User: What is the target?

Reply: It is a cAMP-binding protein from Myxococcota, or possibly one domain of it. The site combines a helical surface with a neighbouring loop, and a helical minibinder of 92 residues lies against it, mainly through its fourth helix.

User: Here is the target sequence: MEDLERALRTHPFLLDLHPDHLRFLISCAENVRFRRDEYLVREGQPEDKLYLLRQGTVSLESSGPGGDATVLETLGPGDVVGIARIAPAAAHLDCRAREGVLAFAFDNACLIQKMQEDPRLGYAVTRRLLERTYERLARARLQRLDVYR

And here is the starting binder: MSEVKKEFVELFEEFLKTDDPRESHKLVEEFIKKFKNDEDFLDFMHDKAREYYRYYMKQLDEGDDDDEEVILYAYLSARLLLASVYLALQNQ

A model of the two together, with the target as the first chain:
């Protein structure tokens, strides 16, 4: 417990989160590991975890005809995956480990319940997710412009 | 205002009134799934979500941060705005 708490405090997503809020979230969290080519998120499986990436890189993928995957985005240490349960959206993307990956995994049902019980925590977490998602959107729009130049 | 936009405003206002986040989340999710490819609707949704988020964020900055209702609506508005931005990202 104390080792997990100490490790969680070093993740950029949780930087400067109030210690009481961090302790409240710990019961939802565990360390997880993925081998190369394992899926953190897969079509047809529940999206029941939010992942805070610690080491390694992952690909967000869309399946094409014939089962070929198109890599839409690559994410690495400090990034967050699996926000669809917190920010409901219709499109499903697979998330595949490109190498050995270490992450913190938060059970989404547990996380959502704690955010509802403490809306101040809910706001703190959601605002952090929002900032990162805007940054990803901005990068995606710049990449699109570069392609057409 | 189009029928879709009126229906969304009504659903969003119900979202702000409910104490059951799972039910309100489900209602918004179902509505978004119907119209996820409608750019005019998504722009409208983003503008409304941003409007409410900025309003409640300002209330928190200026006002009594012990107001549980303001905190709750700031949180819920932030979640709706997050959904809007995430959909925009997926449509790139």
């Amino acid at each position: 417990m104390e080792d997990l708490e100490r490790a969680l405090r070093t993740h950029p997503f949780l930087l400067d989160l109030h210690p009481d809020h961090l302790r409240f979230l710990i019961s939802c969290a565990e360390n997880v590991r993925f081998r190369r080519d394992e899926y953190l998120v897969r079509e047809g499986q529940p999206e029941d975890k939010l992942y805070l990436l610690r080491q390694g890189t992952v690909s967000l993928e869309s399946s094409g005809p014939g089962g070929d995957a198109t890599v839409l985005e690559t994410l690495g240490p400090g990034d967050v995956v699996g926000i669809a349960r917190i920010a409901p959206a219709a499109a499903h993307l697979d998330c595949r480990a490109r190498e050995g990956v270490l992450a913190f995994a938060f059970d989404n049902a547990c996380l959502i319940q704690k955010m509802q019980e403490d809306p101040r925590l809910g706001y703190a977490v959601t605002r952090r997710l929002l900032e990162r998602t805007y940054e990803r959107l901005a990068r995606a729009r710049l990449q699109r412009l570069d392609v057409y130049r | 205002m189009s029928e879709v936009k009126k229906e969304f405003v009504e659903l969003f206002e119900e979202f702000l009134k409910t104490d059951d986040p799972r039910e309100s989340h489900k209602l918004v999710e179902e509505f978004i799934k119907k119209f996820k490819n409608d750019e005019d609707f998504l722009d409208f949704m983003h503008d409304k979500a941003r409007e409410y988020y900025r309003y409640y964020m300002k209330q928190l900055d200026e006002g009594d941060d012990d107001d549980e209702e303001v905190i709750l609506y700031a949180y819920l508005s932030a979640r709706l705005l997050l959904a809007s931005v995430y959909l925009a990202l997926q449509n790139q």

How should I read your answers?

Reply: Every structure and every effect on binding described here is computed, not measured. Each mutant carries substitutions in the binder and is compared with the template, the best design so far.

User: The first mutant changes Ile71 to Leu and Tyr75 to His. Ile71 rests on the target's Pro119 and Arg120, and Tyr75 on its Met115, Pro119, Gly122 and Tyr123. Would this hurt the predicted grip?

Reply: Yes, it is predicted to weaken binding greatly. The binder takes a different pose, with Leu71 on the target's Tyr123 and His75 over by its Ala87 and Pro88. Histidine is smaller and more polar than tyrosine and may cover the original nonpolar patch poorly, though Leu71 could share the blame.

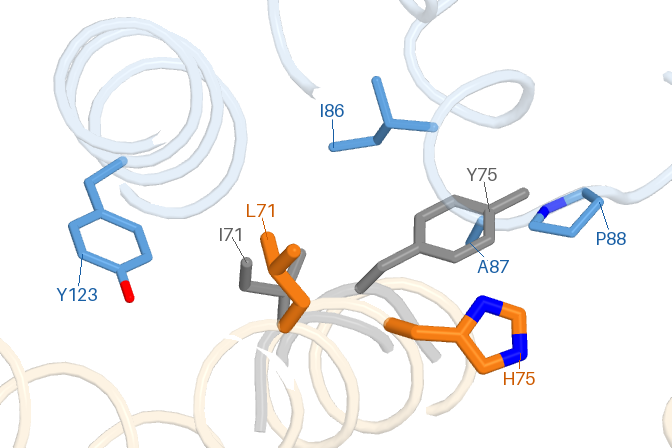
Binder Tyr75 to His and Ile71 to Leu near the target's Ile86, Ala87, Pro88 and Tyr123, with old side chains gray, new ones orange and target residues blue. Dashes in these pictures mark polar contacts in a single prediction; a bond that most other predictions lack is treated as absent in the text.

User: Take Met57 to Ile, Tyr75 to Thr and Gln90 to Glu. Met57 grazes the target's Tyr123, Tyr75 covers the patch around its Pro119, and Gln90 hydrogen-bonds to the backbone of its Ala91. Would these strengthen the modelled grip?

Reply: No, the predicted grip is far weaker, and no reliable pose emerges. Threonine cannot span the surface a tyrosine ring covers, which is a plausible cause, but the three substitutions cannot be separated.

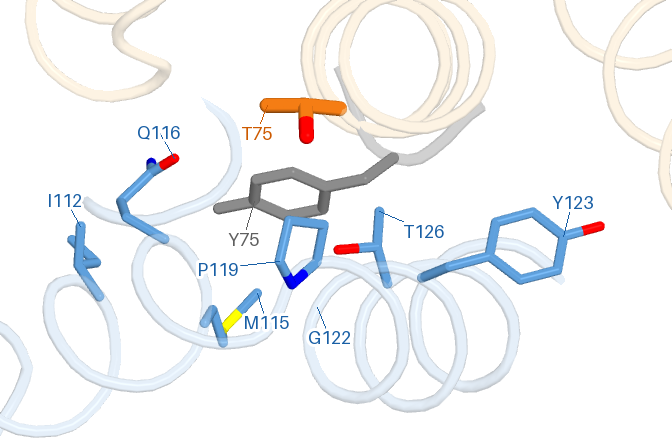
Binder Tyr75 to Thr beside target residues including Met115, Pro119, Gly122 and Tyr123.

User: Binder Ala83 touches the target's Ala87 and Pro88, and binder Leu89 its Arg136 and Leu137. Tell me whether Ala83 to Ile with Leu89 to Glu leaves predicted binding better or worse.

Reply: Much worse, with the binder's placement left uncertain. Glutamate might seem a good partner for Arg136, but it also puts a charge against the greasy Leu137. The branched Ile83 may also fit the target's loop badly.

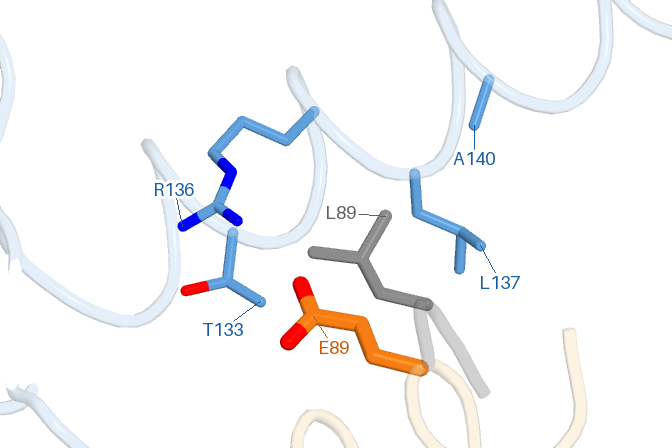
Binder Leu89 to Glu with the target's Thr133, Arg136, Leu137 and Ala140.

User: What happens to predicted affinity with Ile71 to Tyr and Tyr75 to Glu? Both original residues lean on the target's Pro119.

Reply: Predicted affinity falls sharply. In a changed pose, Tyr71 meets the target's Tyr123, while Glu75 only brushes its Ile86. A carboxylate probably suits the nonpolar patch poorly, and a ring at binder position 71 does not make up for it. Every replacement of Tyr75 so far gives up its large ring, though always alongside other changes.

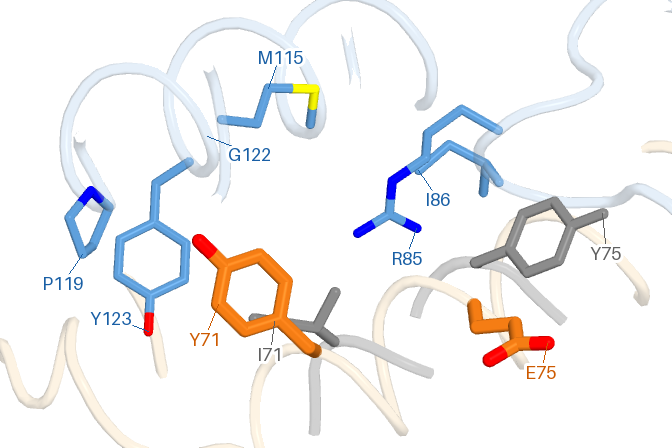
Binder Tyr75 to Glu and Ile71 to Tyr with target residues including Ile86, Met115, Pro119 and Tyr123.

User: Binder Lys36 sits in a loop without steady target contact, and binder Leu87 skims the target's Ala89 and Ala90. If Lys36 to Pro and Leu87 to Phe went in, would the modelled complex be more or less stable?

Reply: Far less stable in the prediction, which settles on no dependable pose. Such light contacts do not explain that. Proline may strain the binder's loop, or phenylalanine may lack room.

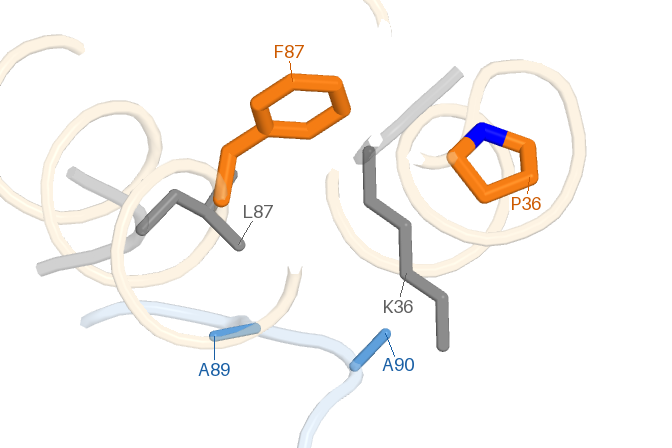
Binder Leu87 to Phe and Lys36 to Pro, with the target's Ala89 and Ala90.

User: Consider His25 to Leu, Tyr53 to Trp and Ala78 to Phe. His25 lies on the target's Arg85, Ile86 and Pro88, Tyr53 on its Tyr123 and Leu130, and Ala78 on its Thr126. Would they hurt the computed grip?

Reply: Yes, computed binding weakens severely, and the binder has no convincing placement. Two of the substitutions add bulk where the partners already touch. Crowding is a reasonable guess, especially at the small Ala78, but losing the polar His25 could matter too.

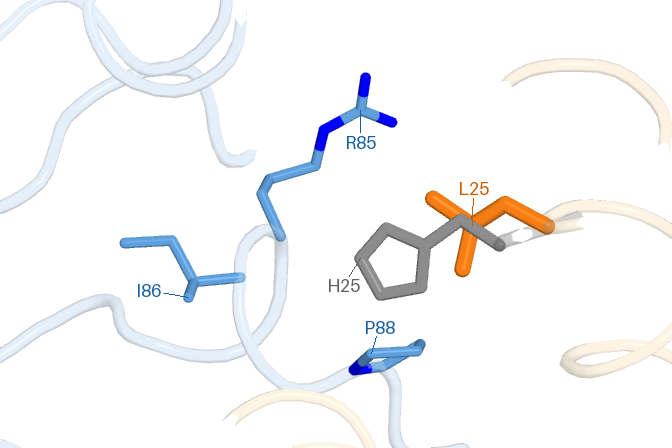
Binder His25 to Leu against the target's Arg85, Ile86 and Pro88.

User: Binder Leu60 contacts the target's Tyr123. Binder Arg79 hydrogen-bonds to the backbone of the target's Ile86 and touches its Thr126. Would Leu60 to Asp with Arg79 to Ser strengthen the predicted grip?

Reply: No, the predicted grip weakens a great deal, with no trustworthy pose. Aspartate is a poor nonpolar partner for an aromatic ring, and serine is probably too short to reach the target's loop.

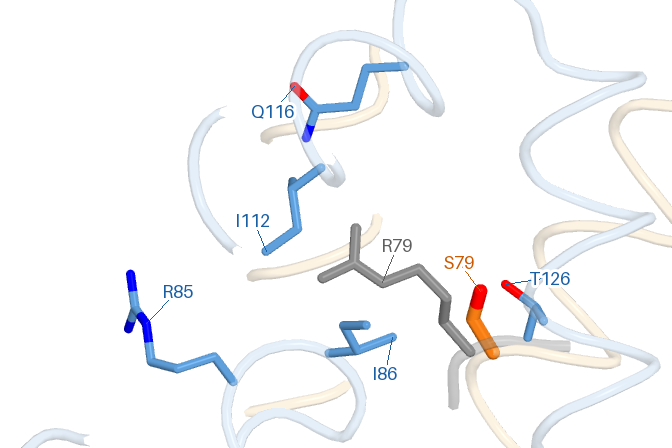
Binder Arg79 to Ser with target residues including Arg85, Ile86 and Thr126.

User: Now pair Arg79 to Ser with Ala83 to Phe. Both original residues touch the target's loop, at its Ile86 and at its Ala87 and Pro88 respectively. Tell me whether modelled binding is better or worse.

Reply: Far worse, and again the model cannot place the binder with confidence. Ser79 is common to this mutant and the previous one, which casts suspicion on it, but a rigid ring pushed against the loop could be harmful by itself.

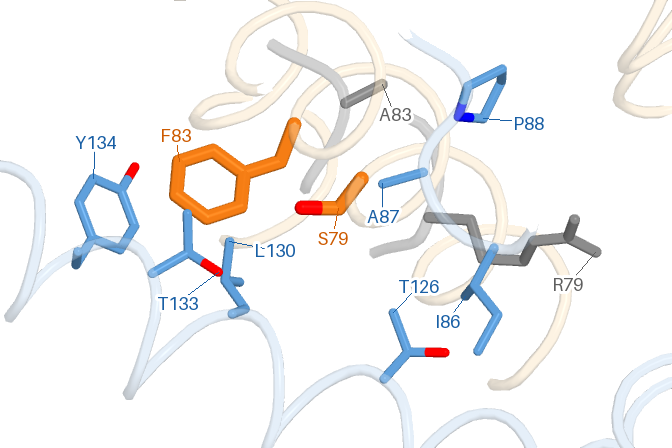
Binder Arg79 to Ser and Ala83 to Phe with target residues including Ile86, Ala87, Pro88 and Thr126.

User: Binder Leu82 nestles among the target's Ala87, Thr126, Leu129, Leu130 and Thr133, and binder Leu89 lies on its Arg136 and Leu137. What happens to computed affinity with Leu82 to Tyr and Leu89 to Phe?

Reply: Computed affinity drops steeply. The binder adopts another pose, in which neither new ring keeps steady contact with the target. Leucine's shape probably fits these spots in a way that larger, flat rings cannot, particularly in the enclosed space around binder position 82.

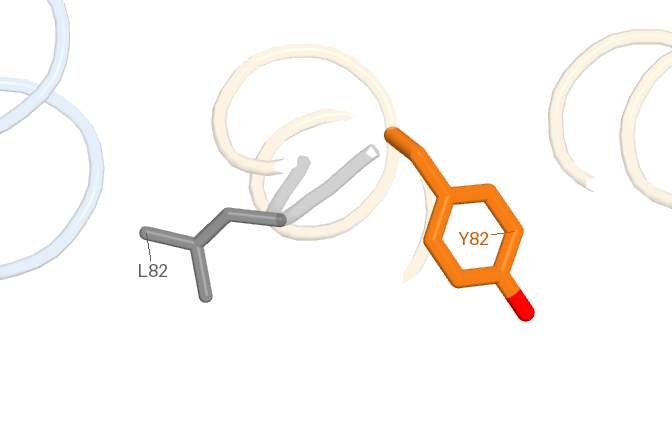
Close-up of binder Leu82 to Tyr.

User: Suppose Glu29 to Lys, Asp65 to Tyr and Leu87 to Asn went in. Glu29 grazes the target's Pro88, the backbone of Asp65 hydrogen-bonds to its Arg120, and Leu87 skims its Ala89 and Ala90. Would the predicted complex be more or less stable?

Reply: It is predicted to be much less stable. The pose changes, with Lys29 forming a salt bridge to the target's Glu43, Tyr65 lying on its Arg120 and Tyr123, and Asn87 making no lasting contact. Attractive new contacts may be little use when they come at the cost of the original arrangement.

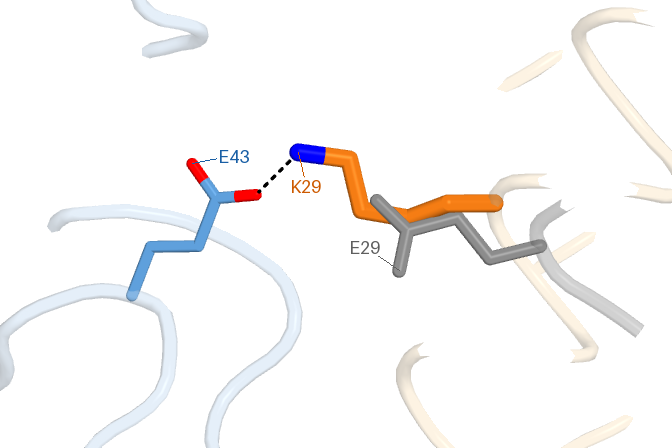
Binder Glu29 to Lys with the target's Glu43.

User: Would Arg79 to Lys with Ala88 to Ile hurt the modelled grip? Arg79 bonds to the backbone of the target's Ile86, and Ala88 touches its Leu137.

Reply: Yes, modelled binding is far weaker, and no clear pose is found. Lysine keeps the charge but has less scope for hydrogen bonding, while isoleucine may crowd Leu137. This mutant alone cannot tell those explanations apart.

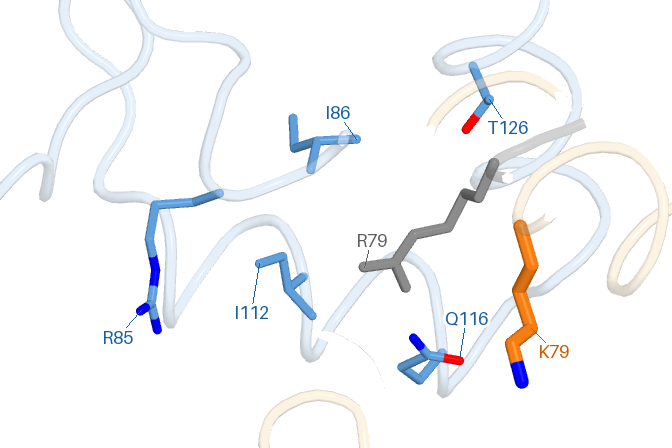
Binder Arg79 to Lys with target residues including Arg85, Ile86 and Thr126.

User: Combine Arg79 to Lys with Gln92 to Met. Arg79 has that same backbone bond, and Gln92, at the binder's tip, touches the target's Leu137 and Ala140. Would this strengthen the computed grip?

Reply: Yes, it strengthens computed binding, and this mutant becomes the template. Met92 keeps those contacts, extends onto the target's Arg141 and Arg144, and hydrogen-bonds to Arg144 through its own backbone. Its flexible, nonpolar side chain probably suits the hydrocarbon stems of the arginines.

Lys79 loses the hydrogen bond and only brushes the target, so Met92 is the likelier source of the gain, though it is not isolated. Since lysine is tolerated here, Ile88 becomes the stronger suspect in the previous mutant.

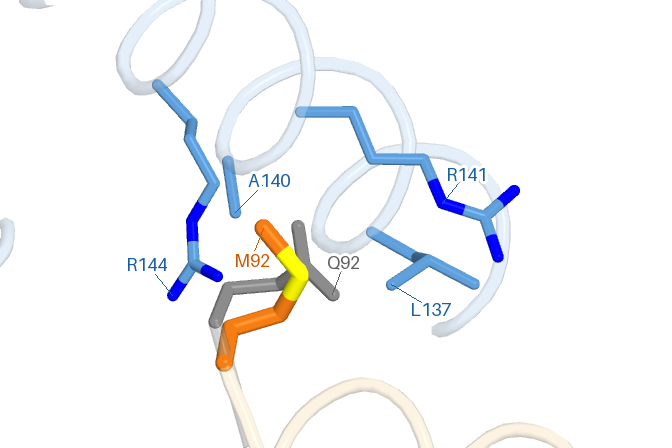
Binder Gln92 to Met with the target's Leu137, Ala140, Arg141 and Arg144.

User: In this template, Lys79 lightly touches the target's Ile86, Ala87 and Thr126, and Ala83 grazes its Ala87. Gln90 bonds to the backbone of the target's Ala90 and rests on its His92. Tell me whether Lys79 to Arg, Ala83 to Glu and Gln90 to Glu leave predicted binding better or worse.

Reply: Better, so all three join Met92 in the template. Arg79 now hydrogen-bonds to the backbone of the target's Ala84. Glu83 lies against the target's Arg85 and Ile86 and bonds to the Ile86 backbone, while Glu90 forms a salt bridge with Arg85. Binder His25 also gains a hydrogen bond to the target's Gln116, as contacts with its Pro88 fade.

The loop seems to reward polar partners for its backbone and its arginine, although no single substitution can take the credit. Size alone is thus unlikely to explain the Ile83 and Phe83 mutants, and Glu90 may not be the culprit in the earlier mutant containing it.

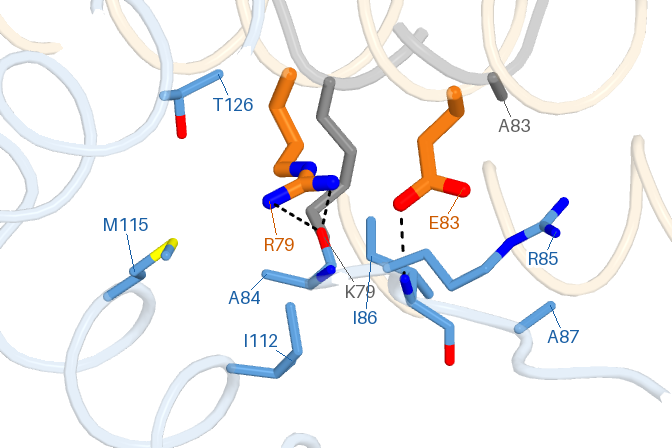
Binder Lys79 to Arg and Ala83 to Glu with target residues including Ala84, Arg85, Ile86 and Ala87.

User: What happens to modelled affinity with His25 to Phe, Met45 to Ile and Ala49 to Gly? His25 touches the target's Ile86 and bonds to its Gln116, while the other two have no steady target contact.

Reply: Modelled affinity falls a long way. The pose shifts, Phe25 ends up on the target's Arg127 and Glu131, and binder Pro21 leaves the target's Gln116. Phenylalanine cannot supply histidine's hydrogen bond, and the other substitutions might disturb the binder's third helix.

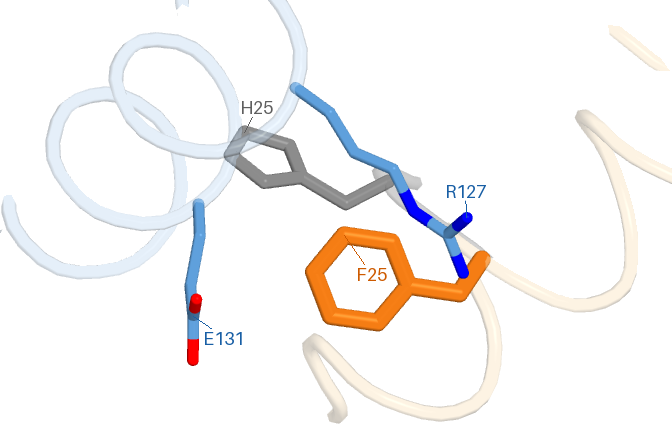
Binder His25 to Phe with the target's Arg127 and Glu131.

User: If Ala49 to Gly and Ala78 to Thr went in, would the computed complex be more or less stable? Ala49 has no steady target contact, and Ala78 sits against the target's Tyr123 and Thr126.

Reply: Less stable by the prediction, so the template stays. Thr78 touches the target's Thr126, Arg127 and Leu130 but loses Tyr123, and binder Glu90 comes close to the like-charged Glu47 of the target. Gly49 still makes no steady contact. Glycine and threonine both favor helices less than alanine does, so the cost may lie partly within the binder.

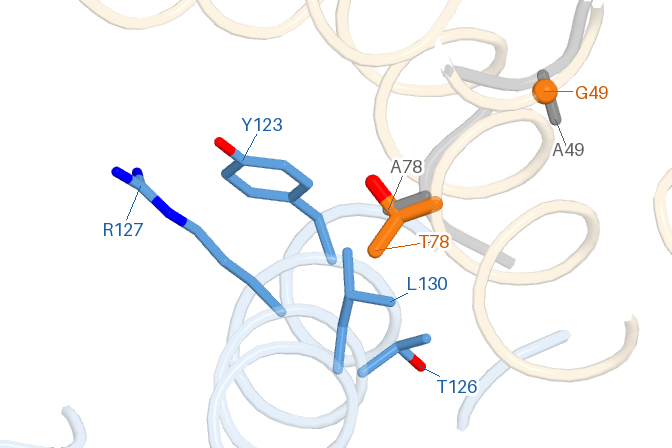
Binder Ala78 to Thr and Ala49 to Gly, with the target's Tyr123, Thr126, Arg127 and Leu130.

User: Which design is best overall?

Reply: The one carrying Ala83 to Glu, Gln90 to Glu and Gln92 to Met, with Arg79 restored. It is predicted to bind far better than the start, with a confidently modelled interface.

Its sequence is: MSEVKKEFVELFEEFLKTDDPRESHKLVEEFIKKFKNDEDFLDFMHDKAREYYRYYMKQLDEGDDDDEEVILYAYLSARLLLESVYLALENM

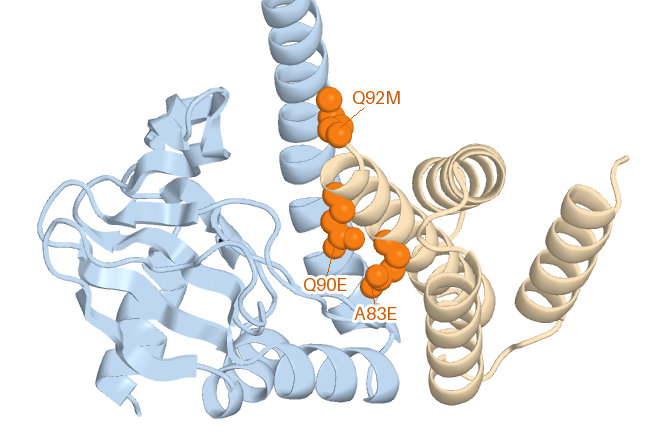
The whole final complex, with the target pale blue, the binder pale orange and side chains that differ from the start as orange spheres.

User: What does this target want from a binder?

Reply: Against the target's helices, the predictions favor a closely fitted, mostly nonpolar face. Binder Tyr75 spreads over the target's Met115, Pro119, Gly122 and Tyr123, and binder Leu82 fits among its Thr126, Leu129, Leu130 and Thr133. Further along, binder Leu89 covers the target's Leu137 and binder Met92 reaches its Ala140, Arg141 and Arg144. Small alanines appear to suit binder positions 78 and 88.

At the target's loop, the predictions favor polar side chains, with binder Arg79 and Glu83 bonding to the backbone and binder Glu90 pairing with the target's Arg85. Binder His25 adds a hydrogen bond to the target's Gln116.

They argue against shrinking Tyr75, putting charges on the nonpolar face, forcing rings into snug positions and placing glycine within a helix. Because every mutant combines substitutions, these preferences for individual positions remain inferences.